A helical minibinder against a Novosphingobium YbjN domain-containing protein

The target is a YbjN domain-containing protein from an unclassified Novosphingobium, or possibly one domain of it. Its site consists mainly of β-strands, with an adjoining loop.

Target sequence: MKKFFGRALIGAGLLLALAGPGQAQSFASQFTTDQVRRVALAGPVAPFKSAEVVTLANGNKAVVLITPGGTVVSVFGSTCAPTGCKEARFLATVNPPAGKDRQQLVDRFNEQPRWAAAYVDGSKVTLVGSLLYEGGISDANLAQYLASMAHHAARLAAGEA

Starting binder, 74 residues: DEEEEFESTLKTLLKELKEALKSGDKELVDEVVDAMEDLIEEIDEVLKKKNSKALIIIRAEAFISIFEVKSQRQ

Predicted starting complex, target first:
Amino acid sequence: MKKFFGRALIGAGLLLALAGPGQAQSFASQFTTDQVRRVALAGPVAPFKSAEVVTLANGNKAVVLITPGGTVVSVFGSTCAPTGCKEARFLATVNPPAGKDRQQLVDRFNEQPRWAAAYVDGSKVTLVGSLLYEGGISDANLAQYLASMAHHAARLAAGEA
Amino acid sequence: DEEEEFESTLKTLLKELKEALKSGDKELVDEVVDAMEDLIEEIDEVLKKKNSKALIIIRAEAFISIFEVKSQRQ
Repeated sequence: MKKFFGRALIGAGLLLALAGPGQAQSFASQFTTDQVRRVALAGPVAPFKSAEVVTLANGNKAVVLITPGGTVVSVFGSTCAPTGCKEARFLATVNPPAGKDRQQLVDRFNEQPRWAAAYVDGSKVTLVGSLLYEGGISDANLAQYLASMAHHAARLAAGEA
Repeated sequence: DEEEEFESTLKTLLKELKEALKSGDKELVDEVVDAMEDLIEEIDEVLKKKNSKALIIIRAEAFISIFEVKSQRQ
């Protein structure tokens, strides 16, 4: 097994690298509950304390994620074929403080350029995101999307856009 | 216990939702969705009083199922 200095060696000339086991970066081409659970529970970027798999009425699977602070993020497959789902959806529903106008909060959230959108859902606010697996999704990419959902959901729960 | 009752109710409603979707009867789907929304409201009242991981998961499963139905109906 060979190990090389990262970018510093690249700047010095010829790149010779063989990645050992456990150092290879894999890319998912479809949604799986295993990747979501593994990434969500590994810390430190997306430190969820709980990741539970549920089977939906249509037979598709979802992962329900809970942070130490109690924020709930759900991830489930979409655009599904028998061979797998090429897309995932991310959901979080929060109850902002009683004095916050839900529509105003949602409008301010959505005015900013973000990959996720919010909408008023009765007396609550629901945050929705989507991830296309086309082209490959690394564990690091997934961790950032999960962290983003948890962060935005927690801010909306506090009445902040 | 209370968590077992909510879980049992959800299992029944999910079975009914699956059958209603298969039947193509939009009014029946709406009735089941309404019952699932009522279940979520009941769970939310309990969650105000205690922190329950089991209830959070039951609620999430119900909500995702409703979300999927509503998204397809546009």

The target strands present hydrophobic Val54, Leu56, Val64, Ile66, Val72, Phe76 and Leu91 alongside charged Glu52, Arg89, Asp121 and Lys124; the loop carries Ala57. The binder approaches mainly with helix 3. All structures and outcomes here are computed, and none is measured. Each round modifies the running best, which persists unless a replacement is stated. Mutated residues are the binder's, and the residues they contact are the target's.

Round 1. Ala60→Asp/Gln72→Ala changes a helix 3 residue resting on target Val64 and another with no steady contact. The variant's predicted affinity rises above the starting design's, and it becomes the running best. The binder repositions, and Asp60 hydrogen-bonds to Ser74 beside Phe76 and Leu91. That bond may help, although neither mutation is tested alone.

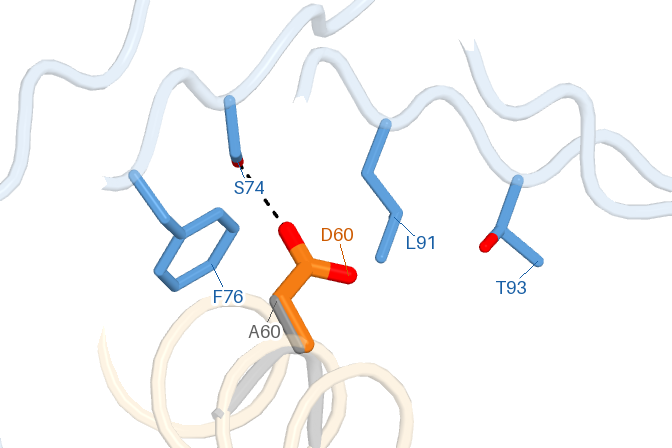
Ala60→Asp near target Ser74, Phe76 and Leu91, with the old binder overlaid on the new pose (old side chain gray, new orange, target residues blue). The close-ups each come from a single predicted structure, whose polar contacts are dashed; the text counts only contacts that most of the models share.

Round 2. Glu61→Gly/Glu68→Pro replaces two helix 3 glutamates: Glu61 hydrogen-bonds to target Ala57 and Asn58, while Glu68 engages Ser78 and Arg89. The computed call is far worse. No reliable binding arrangement emerges, plausibly because glycine and proline both destabilize helices.

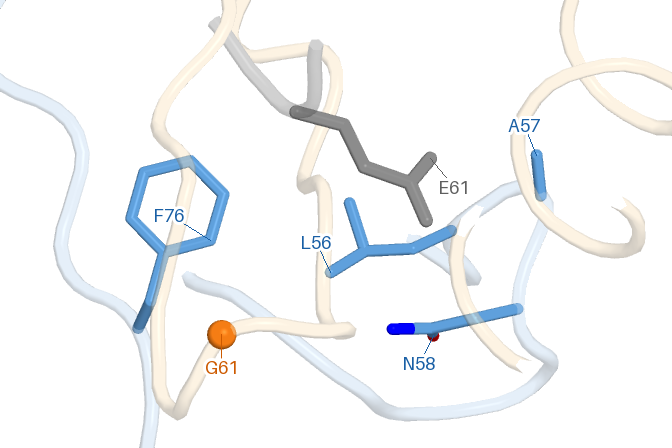
Glu61→Gly overlaid on the earlier pose, near target Leu56, Ala57 and Asn58.

Round 3. Phe6→Leu/Ser71→Glu alters helices 1 and 3 at positions without steady target contacts. The target is predicted to find this variant a tighter partner, and it becomes the running best. Glu71 forms a salt bridge with Arg89, while Leu6 makes no contact. The binder also shifts, letting its Lys53 bond to Ser50, so the gain may have several sources.

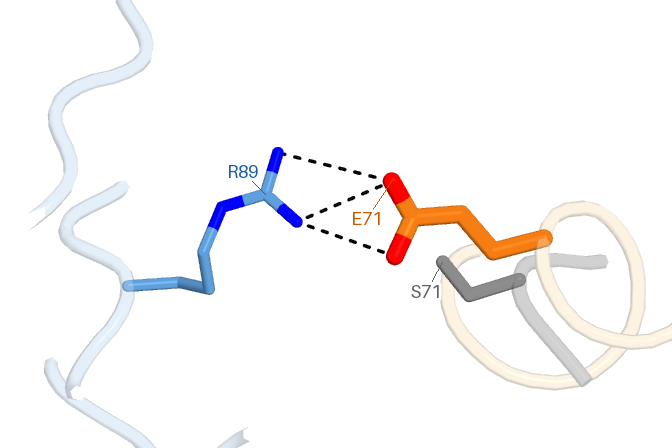
Ser71→Glu beside target Arg89, with the old binder overlaid on the new pose.

Round 4. In Lys48→Ala/Glu68→Gln, the helix 2 lysine grazes target Asn95, and the glutamate now bonds to Asn58 and lies against Phe76. The pair is predicted to leave binding about the same. Gln68 keeps both contacts, suggesting that its charge is dispensable.

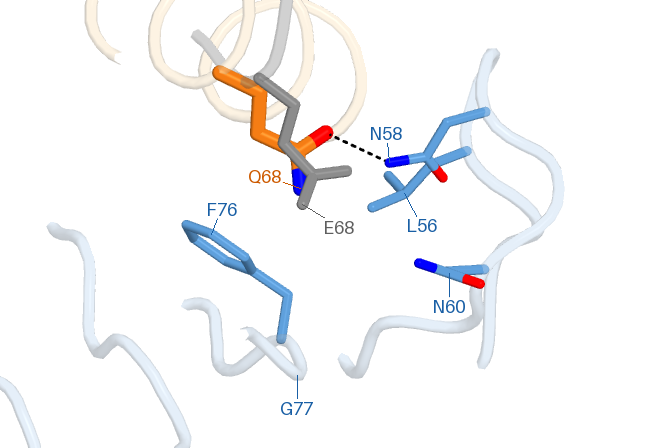
Glu68→Gln near target Asn58 and Phe76.

Round 5. Glu61→Leu/Phe67→Trp changes helix 3 residues touching target Val54 and the Phe76, Arg89 and Leu91 patch, respectively. In short, worse binding is predicted. Leu61 adds Leu56, and Trp67 trades Arg89 for Tyr119 and Val128, but binder Lys53 loses its Glu52 salt bridge. The bulkier ring may disturb how the helix sits.

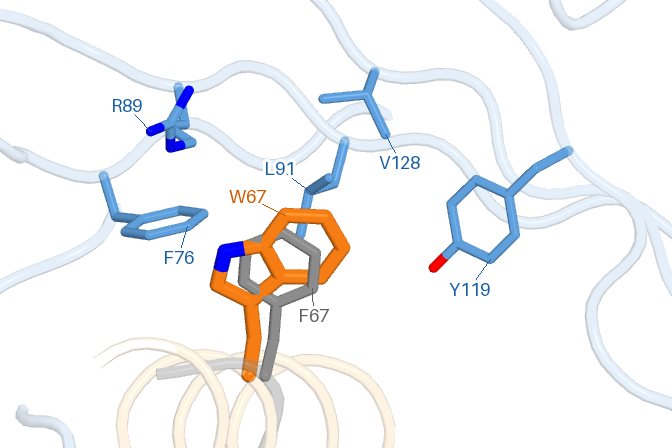
Phe67→Trp among target Phe76, Leu91, Tyr119 and Val128.

Round 6. Lys53→Glu/Ile56→Asn/Glu61→Tyr/Glu71→Asp spans helix 3, where the old residues respectively meet target Ser50 and Glu52; Ile66 and Val72; Val54; and Arg89. Predicted affinity sinks far below the running best. Glu53 turns to Lys49, Asn56 loses Ile66, Tyr61 adds Thr55, and Asp71 keeps its bridge. Charge reversal near Glu52 and polarity on a hydrophobic patch are plausible costs.

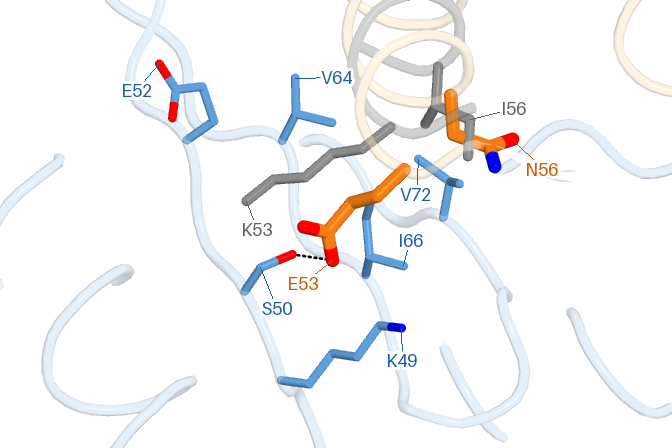
Lys53→Glu/Ile56→Asn near target Lys49, Glu52, Ile66 and Val72.

Round 7. Lys18→Tyr/Phe67→Leu replaces a helix 1 contact with target Ala57 and the ring against Phe76, Arg89 and Leu91. The predicted verdict is far worse. The binder moves, Tyr18 adds Asn58, and Leu67 abandons its former partners for Tyr119 and Val128. Leucine may fill the aromatic ring's place poorly.

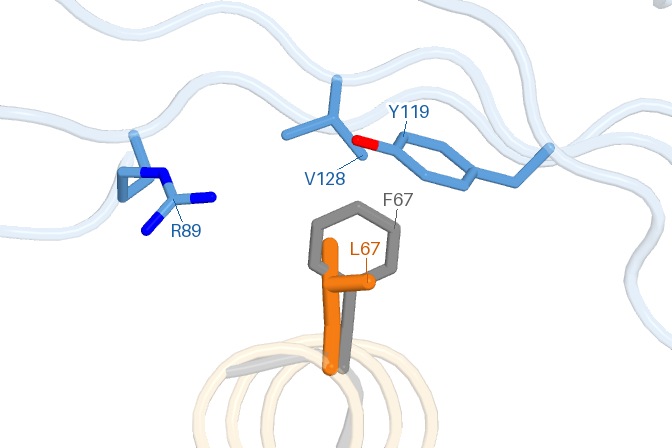
Phe67→Leu near target Arg89, Tyr119 and Val128, with the old binder overlaid on the new pose.

Round 8. Leu17→Val/Asp60→Leu changes a helix 1 residue on target Ala57 and the aspartate that touches Val64 and bonds to Ser74. The model makes this a much looser partner. In an altered orientation, Val17 loses the loop, and Leu60 meets Ser74, Phe76 and Leu91. Shortening residue 17 or wedging a branched hydrophobe beside Ser74 could be responsible.

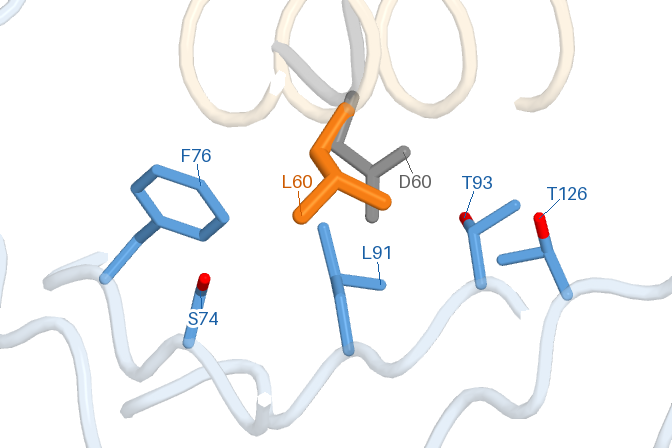
Asp60→Leu near target Ser74, Phe76 and Leu91, with the old binder overlaid on the new pose.

Round 9. Leu21→Ile/Lys53→Asn/Arg59→Tyr/Glu71→Asp alters contacts with target Ala57, the Ser50 and Glu52 pair, Thr93 and Arg89, respectively. The combination is a large predicted loss for binding. Ile21 and Asp71 keep their partners, but Asn53 only brushes Ile66, and Tyr59 only brushes Lys124. As in round 6, losing the lysine's polar interactions probably contributes.

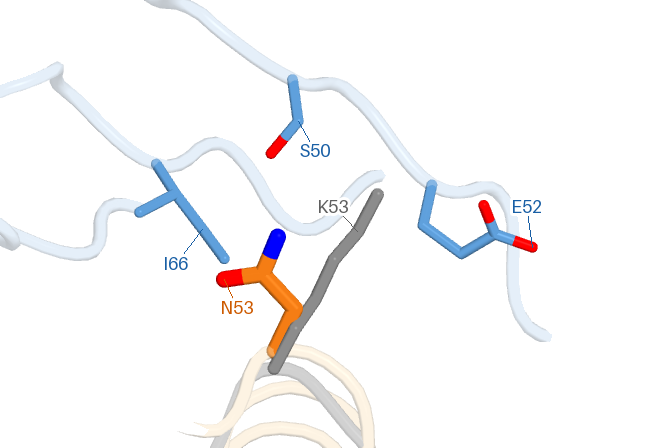
Lys53→Asn near target Ser50, Glu52 and Ile66.

Round 10. Leu17→Val/Arg59→Gly/Glu61→His/Ile64→Leu changes residues on target Ala57, Thr93, Val54 and, for Ile64 in helix 3, Leu56, Ser74 and Phe76. The forecast is much weaker binding. Val17 stays on Ala57, His61 adds Thr55 and Leu64 adds Leu91, while Gly59 loses contact. Glycine may loosen the helix, but the contacts identify no single cause.

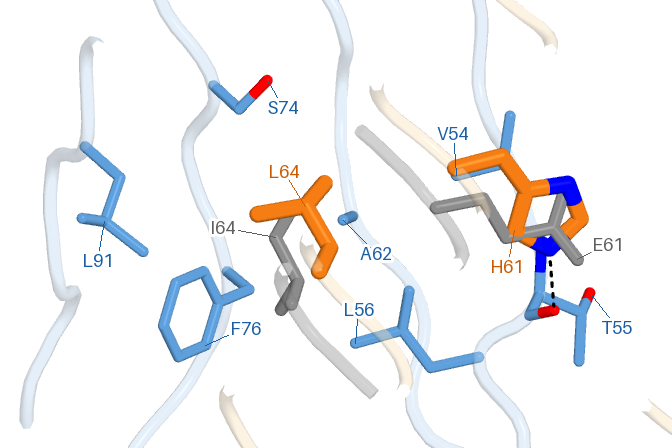
Ile64→Leu/Glu61→His near target Thr55, Leu56, Phe76 and Leu91.

Round 11. Glu61→Asn/Phe63→Val replaces the Val54 contact and a helix 3 ring lying against target Leu91, Asp121 and Thr126. Computed affinity falls well below the running best. The complex cannot be placed with confidence. Valine covers less surface than phenylalanine, and both new residues are weak helix formers, which may compound the loss.

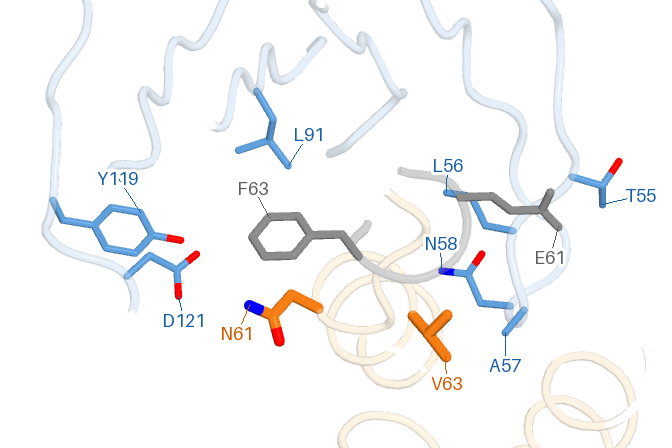
Phe63→Val/Glu61→Asn overlaid on the earlier pose, near target Leu56, Leu91 and Asp121.

Round 12. Glu61→Tyr/Phe63→Trp enlarges those same residues, the first on target Val54 and the second on Leu91, Asp121 and Thr126. The modelled call is worse. Tyr61 adds Leu56 and a bond to the Ala57 backbone, and Trp63 moves to Thr93 and Lys124. Binder Leu17 and Leu21 leave Ala57, suggesting that the added bulk displaces helix 1.

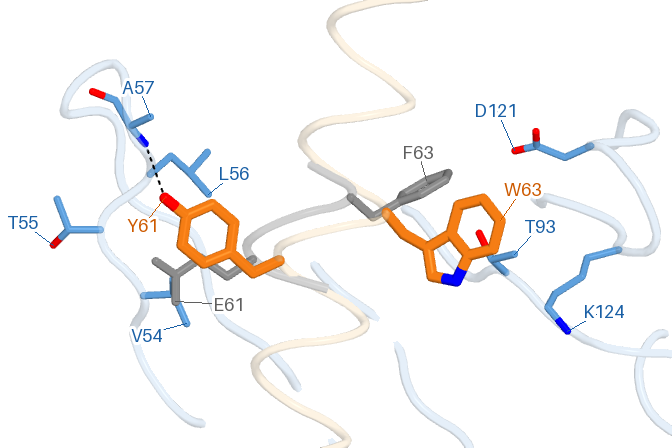
Phe63→Trp/Glu61→Tyr near target Leu56, Ala57, Thr93 and Lys124.

Round 13. In Ile64→Thr/Glu68→Lys, the isoleucine contacts target Leu56, Ser74 and Phe76, and the glutamate contacts Asn58 and Phe76. The target is expected to hold this variant far more loosely. The binder reorients, Thr64 retains only Phe76, and Lys68 skims Arg89. Reduced hydrophobic coverage and adjacent positive charges are both plausible penalties.

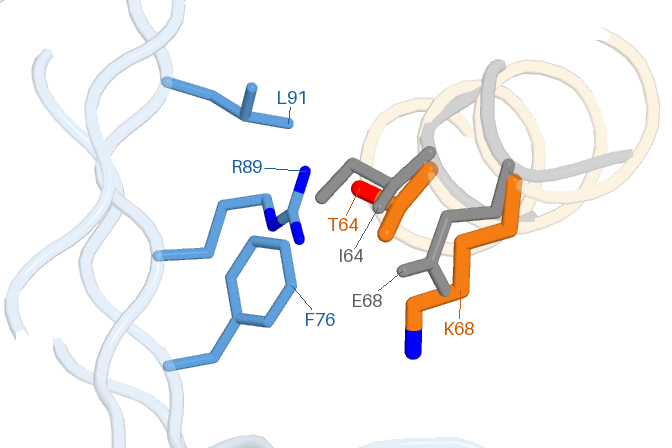
Ile64→Thr/Glu68→Lys near target Phe76 and Arg89, with the old binder overlaid on the new pose.

Round 14. Ile57→Met/Asp60→Glu lengthens helix 3 residues that touch target Glu52 and the Val64 and Ser74 pair, respectively. The change is essentially neutral for predicted binding. Both keep their contacts, with Met57 adding Val64 and Glu60 adding Val72. These flexible side chains apparently adapt to the existing fit.

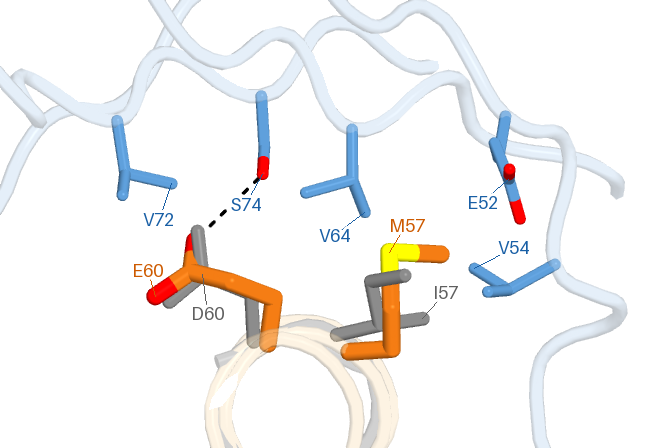
Asp60→Glu/Ile57→Met near target Glu52, Val64, Val72 and Ser74.

Round 15. Leu17→Gln/Lys18→Met changes two helix 1 residues resting on target Ala57. In brief, far worse binding is expected. Neither replacement holds a steady contact, and the binder moves so that its Glu7 meets the loop. Leu17 may brace this arrangement or the binder's own fold.

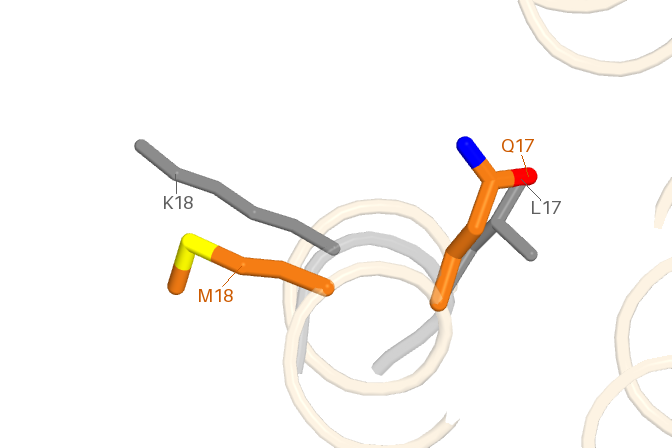
Leu17→Gln/Lys18→Met, with the old binder overlaid on the new pose and no target residue close enough to draw.

Round 16. Asp44→Gln/Ile56→Leu alters a helix 2 contact with target Lys124 and the isoleucine on Ile66 and Val72. Modelled affinity drops below the running best. Gln44 and Leu56 make only glancing contact with Lys124 and Val72, respectively. Lost charge attraction and a poorer hydrophobic fit could each contribute.

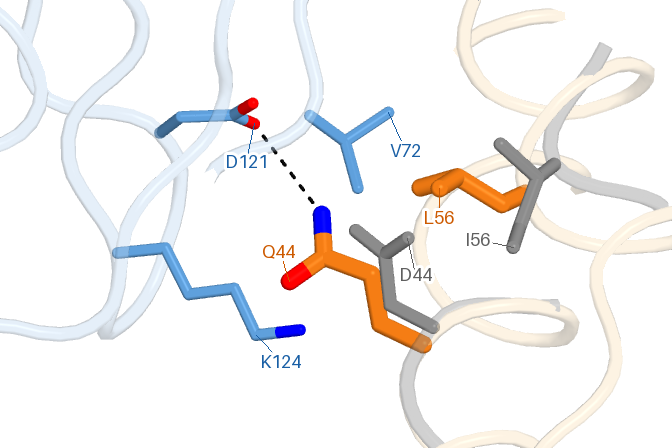
Ile56→Leu/Asp44→Gln near target Val72 and Lys124, with the old binder overlaid on the new pose.

Round 17. Lys48→Met/Ile56→Met/Glu68→Leu/Glu71→Ala changes residues that respectively meet target Asn95 (marginally); Ile66 and Val72; Asn58 and Phe76; and Arg89. The prediction is no appreciable difference. Met48 and Met56 preserve their contacts, and Leu68 stays on Phe76. The Asn58 hydrogen bond and Arg89 salt bridge disappear, suggesting that neither is essential in this combination.

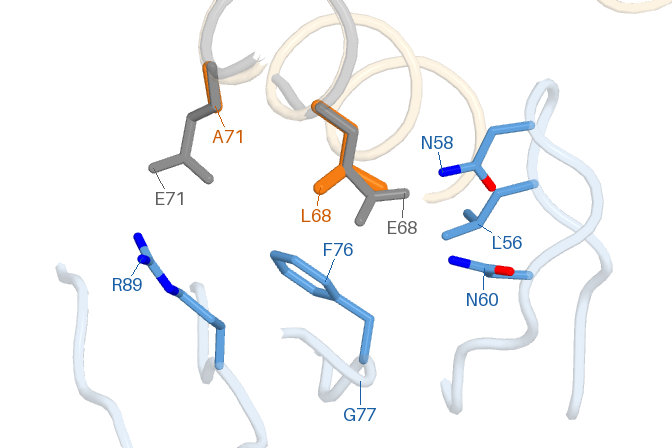
Glu68→Leu/Glu71→Ala near target Asn58, Phe76 and Arg89.

Round 18. Asp44→Glu/Asp60→Ala/Glu61→Thr/Glu68→Gln changes residues that respectively contact target Lys124; Val64 and Ser74; Val54; and Asn58 and Phe76. A tighter partner is predicted, and this variant becomes the running best. Glu44 forms a salt bridge with Lys124, and binder Lys70 gains one with Asp121. Ala60 keeps Val64, Gln68 keeps Phe76, and Thr61 makes only light contact. The new charge pairs may outweigh the lost Ser74 and Asn58 bonds, though no mutation is isolated.

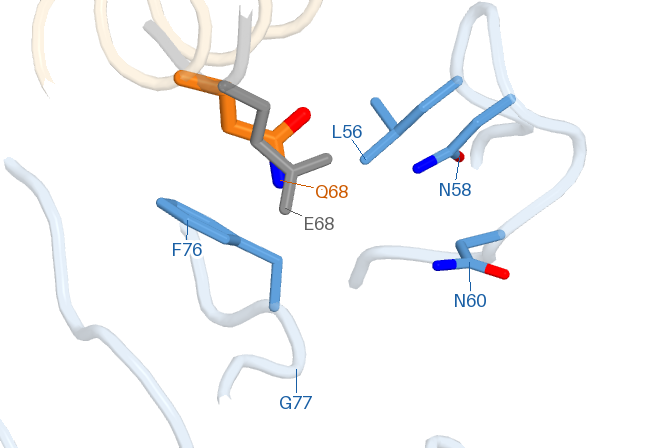
Glu68→Gln near target Leu56, Asn58 and Phe76.

Round 19. Ile40→Met/Ile56→Phe/Phe63→Ala/Ile64→Phe changes a faint helix 2 contact with target Lys124 and residues that respectively cover Ile66 and Val72; Thr93 and Lys124; and Leu56, Ser74 and Phe76. The result is a large computed loss for binding. Phe56 keeps its partners and Phe64 adds Ala62 and Leu91, but Met40 and Ala63 scarcely reach the target. Extra bulk elsewhere apparently cannot replace the ring at 63.

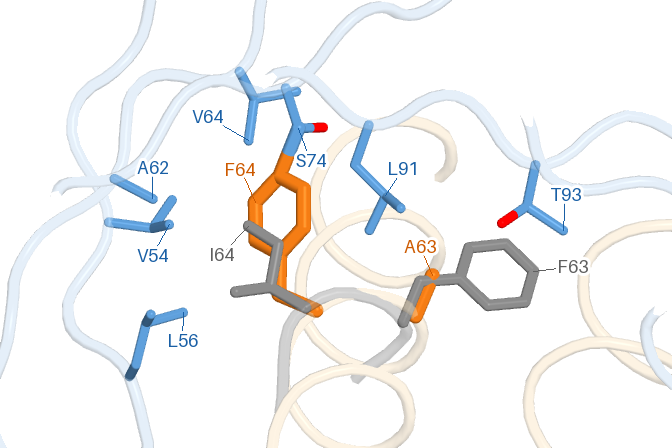
Ile64→Phe/Phe63→Ala near target Leu56, Ala62, Leu91 and Thr93.

The best design overall comes from round 18 and carries Phe6→Leu/Asp44→Glu/Glu61→Thr/Glu68→Gln/Ser71→Glu/Gln72→Ala, with position 60 back to alanine. It is predicted to bind far better than the starting design, through a confidently modelled interface.

Final sequence: DEEEELESTLKTLLKELKEALKSGDKELVDEVVDAMEDLIEEIEEVLKKKNSKALIIIRATAFISIFQVKEARQ

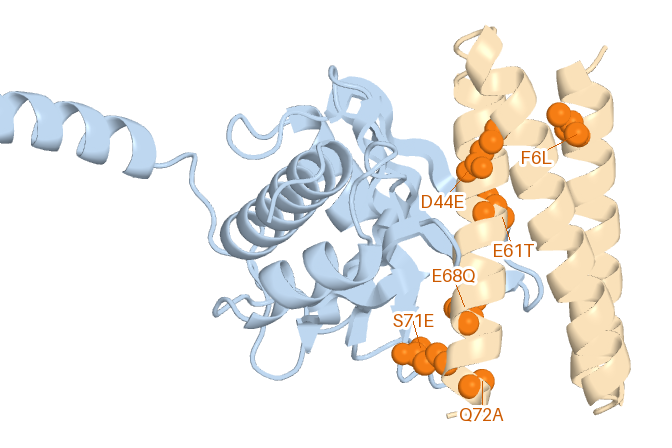
The final complex, with the target pale blue, the binder pale orange and side chains differing from the start as orange spheres.

The predictions favor a closely fitted hydrophobic face on binder helix 3: Ile64 on target Leu56 and Phe76, Phe67 on Phe76 and Leu91, Phe63 by Thr93 and Lys124, and isoleucine or methionine at 56 on Ile66 and Val72. Binder Leu17 is favored against the Ala57 loop. Around this core, the preferred charges pair binder Lys53 with Glu52, Glu44 with Lys124 and Lys70 with Asp121; the bridge from Glu71 to Arg89 appears optional. Binder position 60 accommodates alanine or an acidic residue, and 68 accepts glutamate, glutamine or leucine.

Although mutations are always tested in combination, the predictions argue against replacing binder Leu17, Lys53 or Ile64, resizing the rings at 63 and 67, or placing glycine or proline in helix 3. Larger side chains that add contacts do not reliably improve predicted binding.